Student: A phenylalanine sits in a loop at this site, near a glutamate, with alanine-rich strands and a pair of aspartates making up much of the rest. The protein is a tail terminator from Coriobacteriia, or possibly one domain of it.

The target sequence is MVTFKEARDELYRRMAKVAEGFADLYPGVQAPKVYDGFPTSEPPFYIAVDSIVDTATMGGRAVPGAGKLDFTIHVLCFARHSDQATASATLLAYVDAVFNAVMADQRLAMSVDNSFPSIEAAGASGDSSKYHMAAASVGVQCSVFAKCPQKFREVMQ

The starting nanobody is QVQLQESGGGLVQAGGSLRLSCAASGSTGRILLMGWYRQAPGKEREFVAGIYFWGSTEYADSVKGRFTISRDNDTVYLQMNSLKPEDTAVYYCAASQWLRGFSNTRNFYWGQGTQVTVSS

Computed backbone of the complex, before any changes:
Amino acid sequence: MVTFKEARDELYRRMAKVAEGFADLYPGVQAPKVYDGFPTSEPPFYIAVDSIVDTATMGGRAVPGAGKLDFTIHVLCFARHSDQATASATLLAYVDAVFNAVMADQRLAMSVDNSFPSIEAAGASGDSSKYHMAAASVGVQCSVFAKCPQKFREVMQ
Amino acid sequence: QVQLQESGGGLVQAGGSLRLSCAASGSTGRILLMGWYRQAPGKEREFVAGIYFWGSTEYADSVKGRFTISRDNDTVYLQMNSLKPEDTAVYYCAASQWLRGFSNTRNFYWGQGTQVTVSS
């Protein structure tokens, strides 16, 4: 059985928990605000977990009504600070946090068979003369063998 | 919410040059990616050039060495040199508040397009 929402929500839950305990995990680093989806304002320190999964495909050798499903959950990490070294170091801590949150249980509380984080893009630059920005996108690539639930067959009868 | 306005298209002879511009407005968040895509009649839209907010650039192989992308705040430019008839297409400005690269265009904002025609 596959529910994209369960996998996505578990990743979001983990990032929210990581932010709550951030001082213990990353002493001296500014804790992020964690967003469910894209933030409607631009706080200086955040992690955003995409509200929708991406690139969902079904492939491999499957029996009727089942197959291997691959999809990606995107996570945007962002830090802005007047000091460039601080913005960059904070961003790296956020990327580490996403990687560690995935590696702690790559089955995402049994919502998938495996997940694997990777950096899709990352960089740092000044925003005008006053502020420096650093950002990274982490793709959490998920795989699961999915089969149509019997409940679904029953409802369609 | 983000609006993109292209300009600078037109008709040019092979070997000539054009400079496209695109200004973004209405954004409530940071625009992290800007770029150019093109679509020739009967073909799929394809990536041309992109620039990250930190200044790194990417180019399609077909335009490397001839096209240069640059960015000034929320305005992106495409300098197109040594134009070929194969470059004839509608050129679209694109922008994203996400940072998933230029191959994944989900949640991209798009301009209306500007025609570039290169005659032989």

How do the two meet?

Tutor: Every structure here is modelled, and every verdict on binding is a prediction from the modelled interface, not a measurement. Numbering runs sequentially along each chain, with no antibody scheme. In the binder's CDR1, R30 lies against target E42 and M133, and L32 against target L76. In CDR2, F53 and W54 cover the target's strands. In CDR3, Q97 and W98 meet that phenylalanine, target F38, and L99 reaches target S137, while R100, N104 and R106 face the target's aspartates, D50 and D54.

Student: Does T28V+R100K in the binder improve binding, or is it a liability?

Tutor: It is predicted to improve binding. T28 only grazes target T40, whereas valine rests against T40 and S41. K100 keeps arginine's salt bridge to target D50 and its contact with H74, and adds a bridge to D54. Either mutation could be responsible, and both carry forward into the current lead.

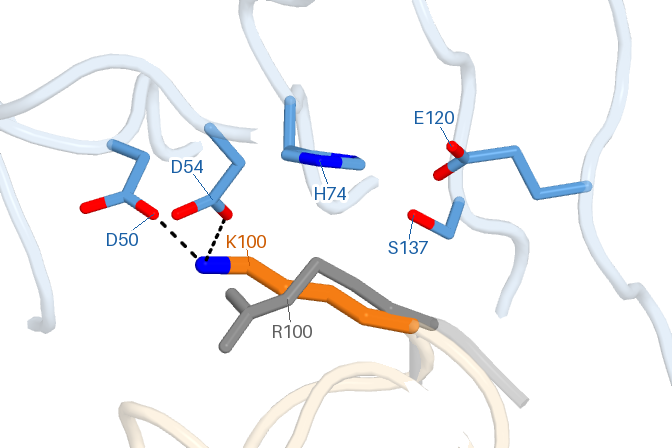
R100K is shown with target D50, D54 and H74, the old side chain in gray, the new in orange and target residues in blue. The close-ups each come from a single predicted structure, whose polar contacts are dashed; some don't hold up in repeat predictions, and the text doesn't count them.

Student: True or false: relative to the current lead, N104K+R106E would favor binding.

Tutor: False; it is predicted to disfavor binding strongly. N104's hydrogen bond to target D54 goes, as do R106's salt bridges to D50 and D54, and neither replacement finds a lasting partner. The aspartates plausibly repel a glutamate, though the lysine may share the blame.

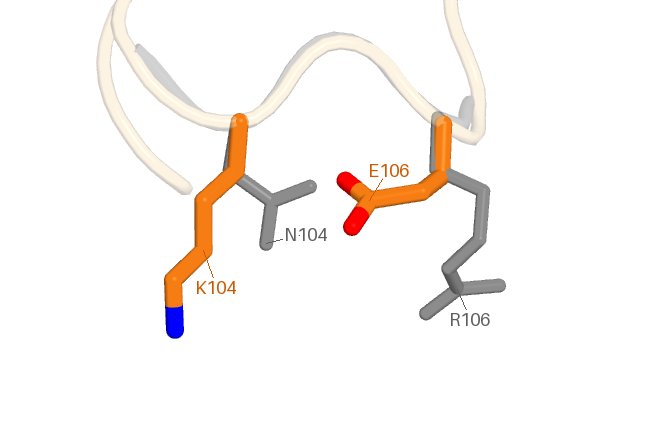
N104K+R106E is shown with the old binder laid onto the new pose and no target residue near enough to draw.

Student: Could you say whether L32D+L99G is a favourable change?

Tutor: No, the prediction is unfavourable. L32 rests on target L76, and L99 on target A135, A136 and S137, while aspartate and glycine merely brush the surface. Losing two leucines probably leaves this largely nonpolar patch poorly covered.

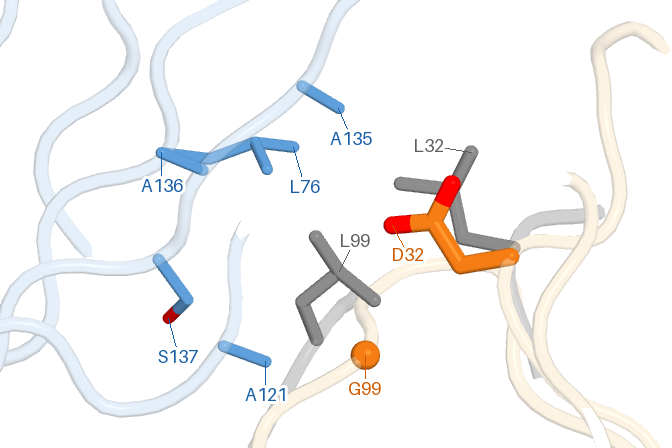
L32D+L99G is shown with target L76, A121 and A135 to S137.

Student: How does L32N+L99N affect the thermodynamic favourability of binding?

Tutor: The computed favourability drops sharply. The variant has no reliable placement on the target, so there are no new contacts to read. Asparagine is near leucine in size but polar, which suggests that bulk alone is not enough at one or both positions.

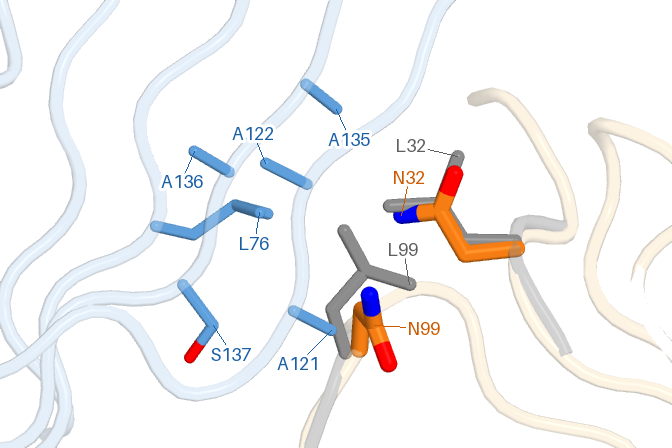
L32N+L99N is laid onto the earlier design's pose, beside target L76, A121 and A135 to S137.

Student: How would you rate R30Q+L99W?

Tutor: Very harmful, the model suggests. In the current lead, R30 forms salt bridges with target E42 and D127, bonds to E42 through the backbone and touches F78 and M133. Glutamine keeps only F78. W99 still finds target A136 and S137, plus L76 and A121, but binder V28 loses its contacts. The larger ring may shift the binder, though the two mutations cannot be separated.

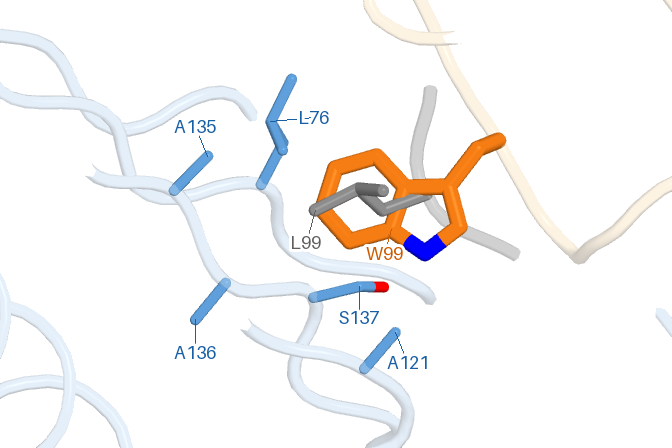
L99W is shown with target L76, A121 and A135 to S137.

Student: Is F53Y+W54R an improvement or a liability?

Tutor: A serious predicted liability. F53 lies over target A124, S125, M133 and A135, and W54 over target A121 to G123. The variant settles into no trustworthy pose. Such small side chains leave a flat surface that suits rings and may offer little to an added hydroxyl or charge.

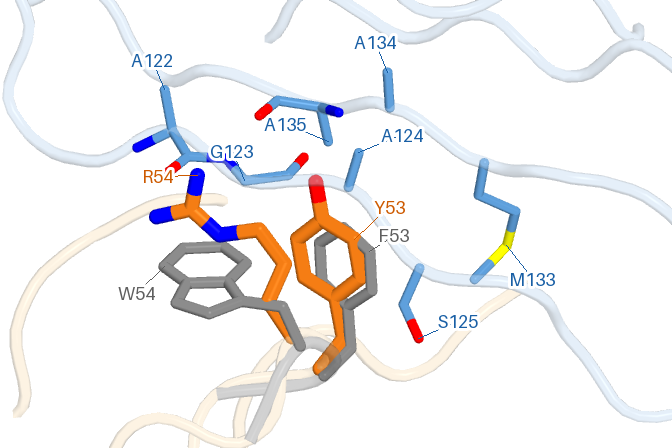
F53Y+W54R is laid onto the earlier design's pose, beside target A122 to S125 and M133 to A135.

Student: True or false: G29F+Y52A would favor binding.

Tutor: False; binding is expected to weaken. G29 hardly reaches the target, whereas phenylalanine meets its F38, P39 and S41. Alanine gives up binder Y52's faint contact with target A121, and binder V28 slips off target S41. The added contacts evidently do not pay for the pair, perhaps because the glycine or tyrosine helps shape its loop.

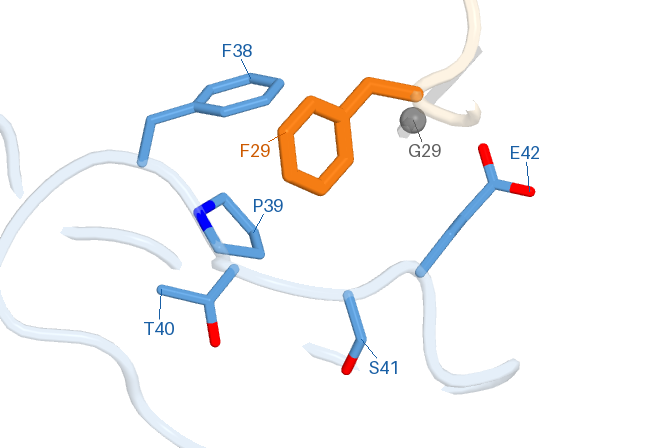
G29F is shown with the target loop from F38 to E42.

Student: Is V28Y+W54T a favourable change?

Tutor: No, it is predicted to be highly unfavourable. Tyrosine only skims the target loop where valine sits against T40 and S41. Threonine touches target G123 and A124 but abandons A121 and A122. A small side chain probably cannot replace tryptophan's broad face, although both positions lose packing.

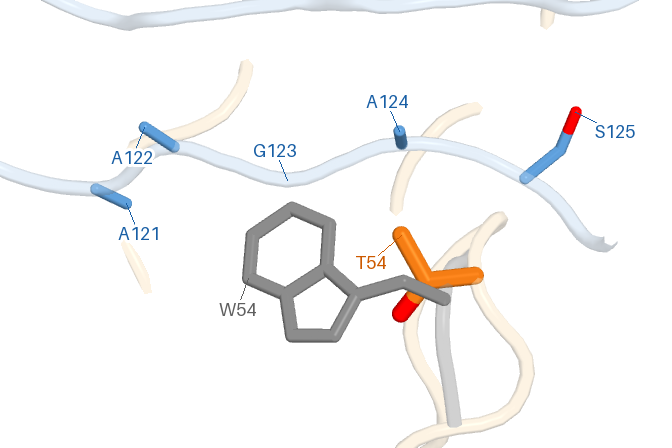
W54T is shown with target A121 to S125.

Student: What does F53W+N104M do to the favourability of binding?

Tutor: It falls steeply in the model. W53 touches target M133 to A135 but loses phenylalanine's contacts with A124 and S125. M104 leans on target D54 without asparagine's hydrogen bond. The ring may be too large, or the missing bond may matter, or both.

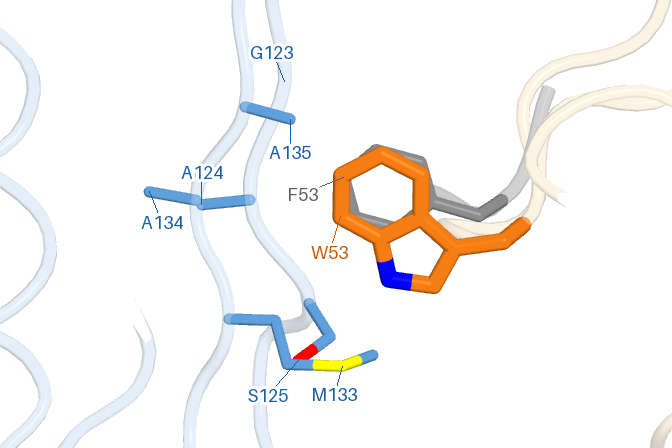
F53W is shown with target G123 to S125 and M133 to A135.

Student: Rate R30P+Q97M for me.

Tutor: Neutral, most likely, so the current lead stays. Proline touches target E42, F78 and M133, giving up arginine's salt bridges and backbone bond but also its closeness to the like-charged target R80. M97 meets target F38 just as glutamine does. Arginine's charge appears dispensable, unless methionine compensates.

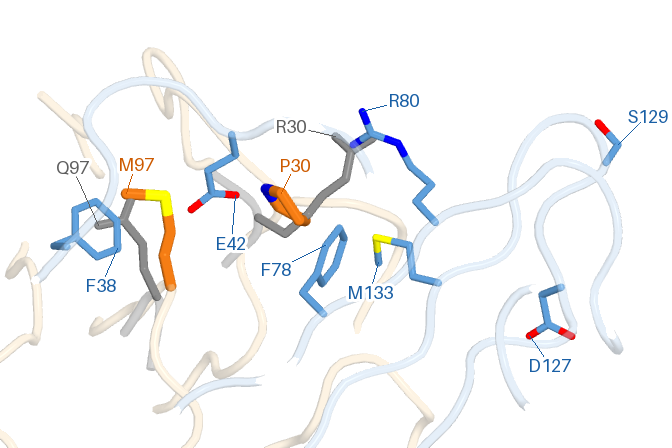
R30P+Q97M is shown with target F38, E42, F78, R80, D127 and M133.

Student: Does N104D+N107F help binding or hurt it?

Tutor: It is predicted to hurt badly. D104 replaces a hydrogen bond to target D54 with a neighbouring negative charge, and binder K100 loses its bridge to that residue. F107 gains contact with target I52, where asparagine only grazes D50. Repulsion is a reasonable explanation, but it is not isolated here.

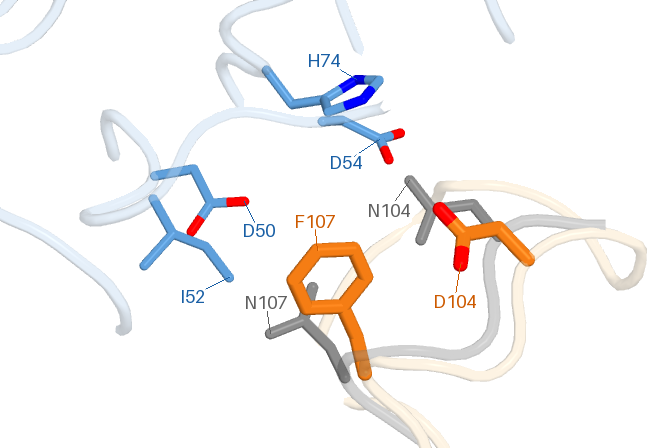
N104D+N107F is shown with target D50, I52, D54 and H74.

Student: True or false: W98N+R106W would favor binding.

Tutor: False; the model disfavors it heavily. W98 spans target G37, F38, A48, D50 and L76, while asparagine manages only F38 and a hydrogen bond to D50. W106 scarcely reaches target I52 and forfeits both of arginine's salt bridges. The binder thus loses broad packing and charge pairing together.

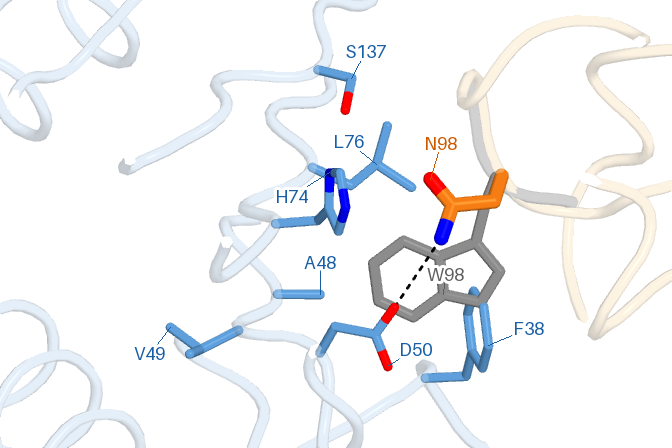
W98N is shown with target F38, A48, D50 and L76.

Student: Would F53Q+L99V be favourable?

Tutor: No, it is expected to be very unfavourable. Of phenylalanine's partners, glutamine retains only target M133. V99 touches target S137 and makes a backbone hydrogen bond there, but lets go of A135 and A136. Both seem to cover the strands less well.

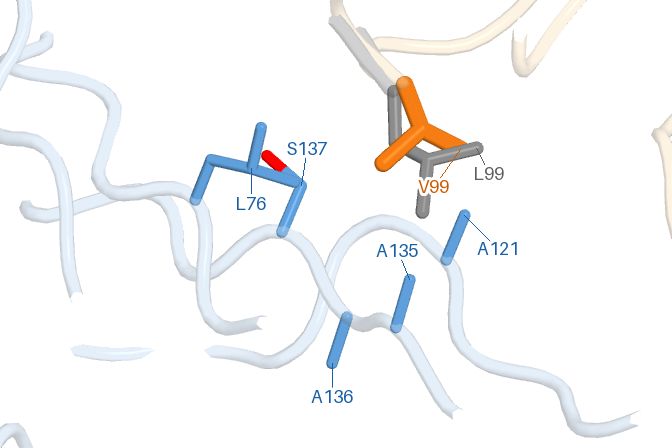
L99V is shown with target L76, A121 and A135 to S137.

Student: How is the favourability of binding affected by L32I+Y52W?

Tutor: The predicted favourability goes far down. L32 touches target L76 and binder Y52 grazes target A121, but the variant cannot be placed with confidence, so contacts do not explain the result. Both swaps preserve the general chemistry, which hints that shape matters.

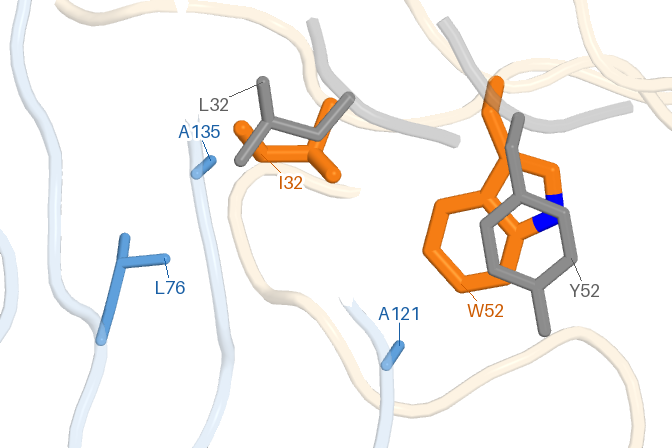
L32I+Y52W is shown with target L76, A121 and A135.

Student: What is your rating of G29T+R30T?

Tutor: Beneficial, most likely. T29 nestles against target F38 and E42, which glycine hardly touches. T30 keeps the backbone bond to E42 and the contact with M133, trades the salt bridges for another hydrogen bond to E42, and avoids target R80. Binder L99 gains a backbone bond to target S137, although V28 leaves T40 and S41. Short side chains may fit this loop more closely. Both threonines join the current lead.

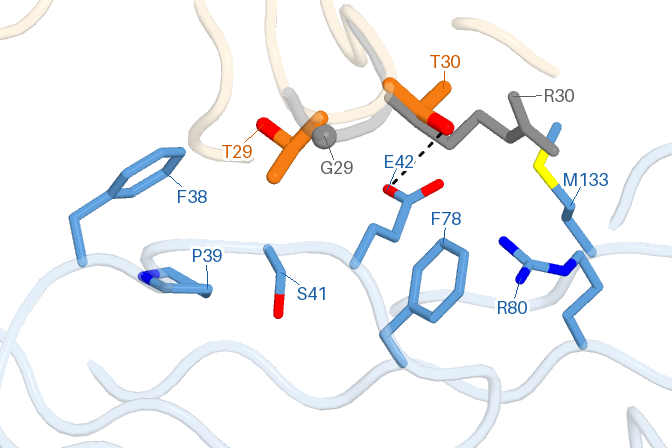
G29T+R30T is shown with target F38, E42, F78, R80 and M133.

Student: Does T30S+K100R improve binding, or is it a liability?

Tutor: Neither; it is predicted to be neutral, and the current lead stands. Serine reproduces threonine's contacts with target E42 and M133, so the methyl group seems optional. Arginine keeps target D50 and H74 but loses the bridge to D54. That cautions against crediting lysine alone for the first step.

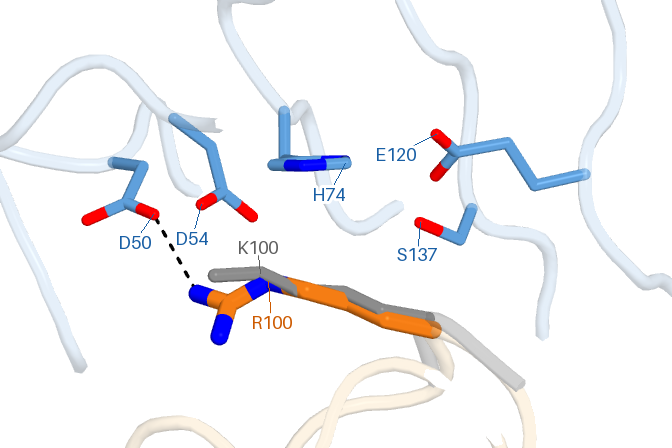
K100R is shown with target D50, D54 and H74.

Student: True or false: T30G+N107R would favor binding.

Tutor: False; a large loss is predicted. Glycine gives up both hydrogen bonds to target E42 and the contact with M133. Unlike asparagine, R107 bridges to target D50, bonds to S51 and touches I52, yet binder L99 comes away from target A121 and S137. Glycine may loosen CDR1, or arginine may pull CDR3 out of place.

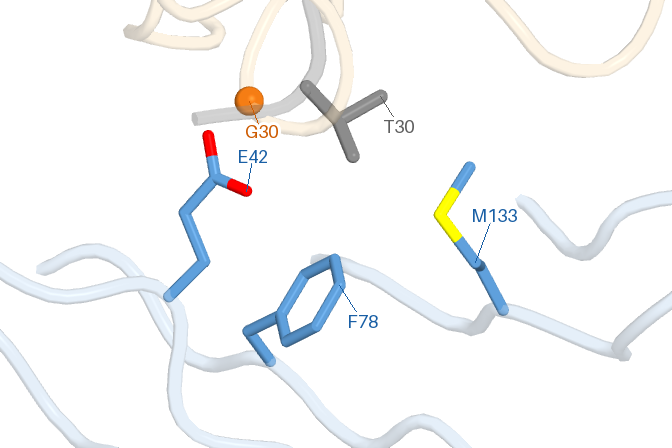
T30G is shown with target E42, F78 and M133.

Student: Can you say whether T29I+N104D is favourable?

Tutor: No, it is computed to be unfavourable. I29 keeps target E42 but exchanges F38 for S41. D104 again sets a negative charge beside target D54 in place of a hydrogen bond. Both variants with that aspartate fare worse, consistent with repulsion, though each carries another mutation.

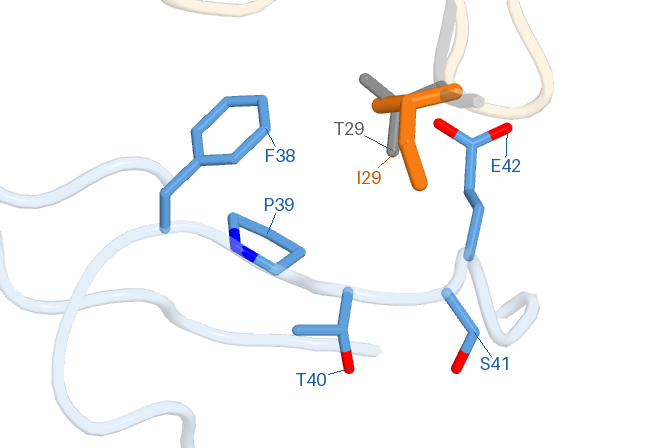
T29I is shown with the target loop from F38 to E42.

Student: Which design comes out best overall?

Tutor: The one with T28V+G29T+R30T+R100K, predicted to bind far better than the start, with a confidently modelled interface.

Its sequence is QVQLQESGGGLVQAGGSLRLSCAASGSVTTILLMGWYRQAPGKEREFVAGIYFWGSTEYADSVKGRFTISRDNDTVYLQMNSLKPEDTAVYYCAASQWLKGFSNTRNFYWGQGTQVTVSS

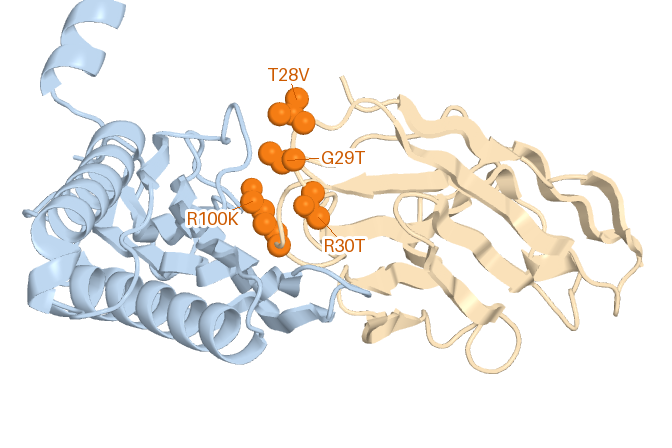
The final complex is shown with the target in pale blue, the binder in pale orange and the side chains that differ from the start as orange spheres.

Student: So what does this target want from a binder?

Tutor: Because the mutations come in pairs, single preferences are inferences. Over the target's strands, the predictions favor well-fitted hydrophobic side chains: binder L32 against target L76, F53 and W54 across the alanine-rich surface, and L99 beside target A135 to S137. Binder W98 links target F38, D50 and L76.

At target F38 and E42, they favor threonine at binder position 29 and threonine or serine at 30. Around target D50 and D54, they favor lysine or arginine at binder position 100, the hydrogen-bonding N104 and the positive R106.

They argue against acidic residues facing those aspartates, glycine at binder position 30, and polar or resized replacements for the binder's contacting leucines and aromatics. Extra contacts at one position are not reliably favored when the fit suffers elsewhere.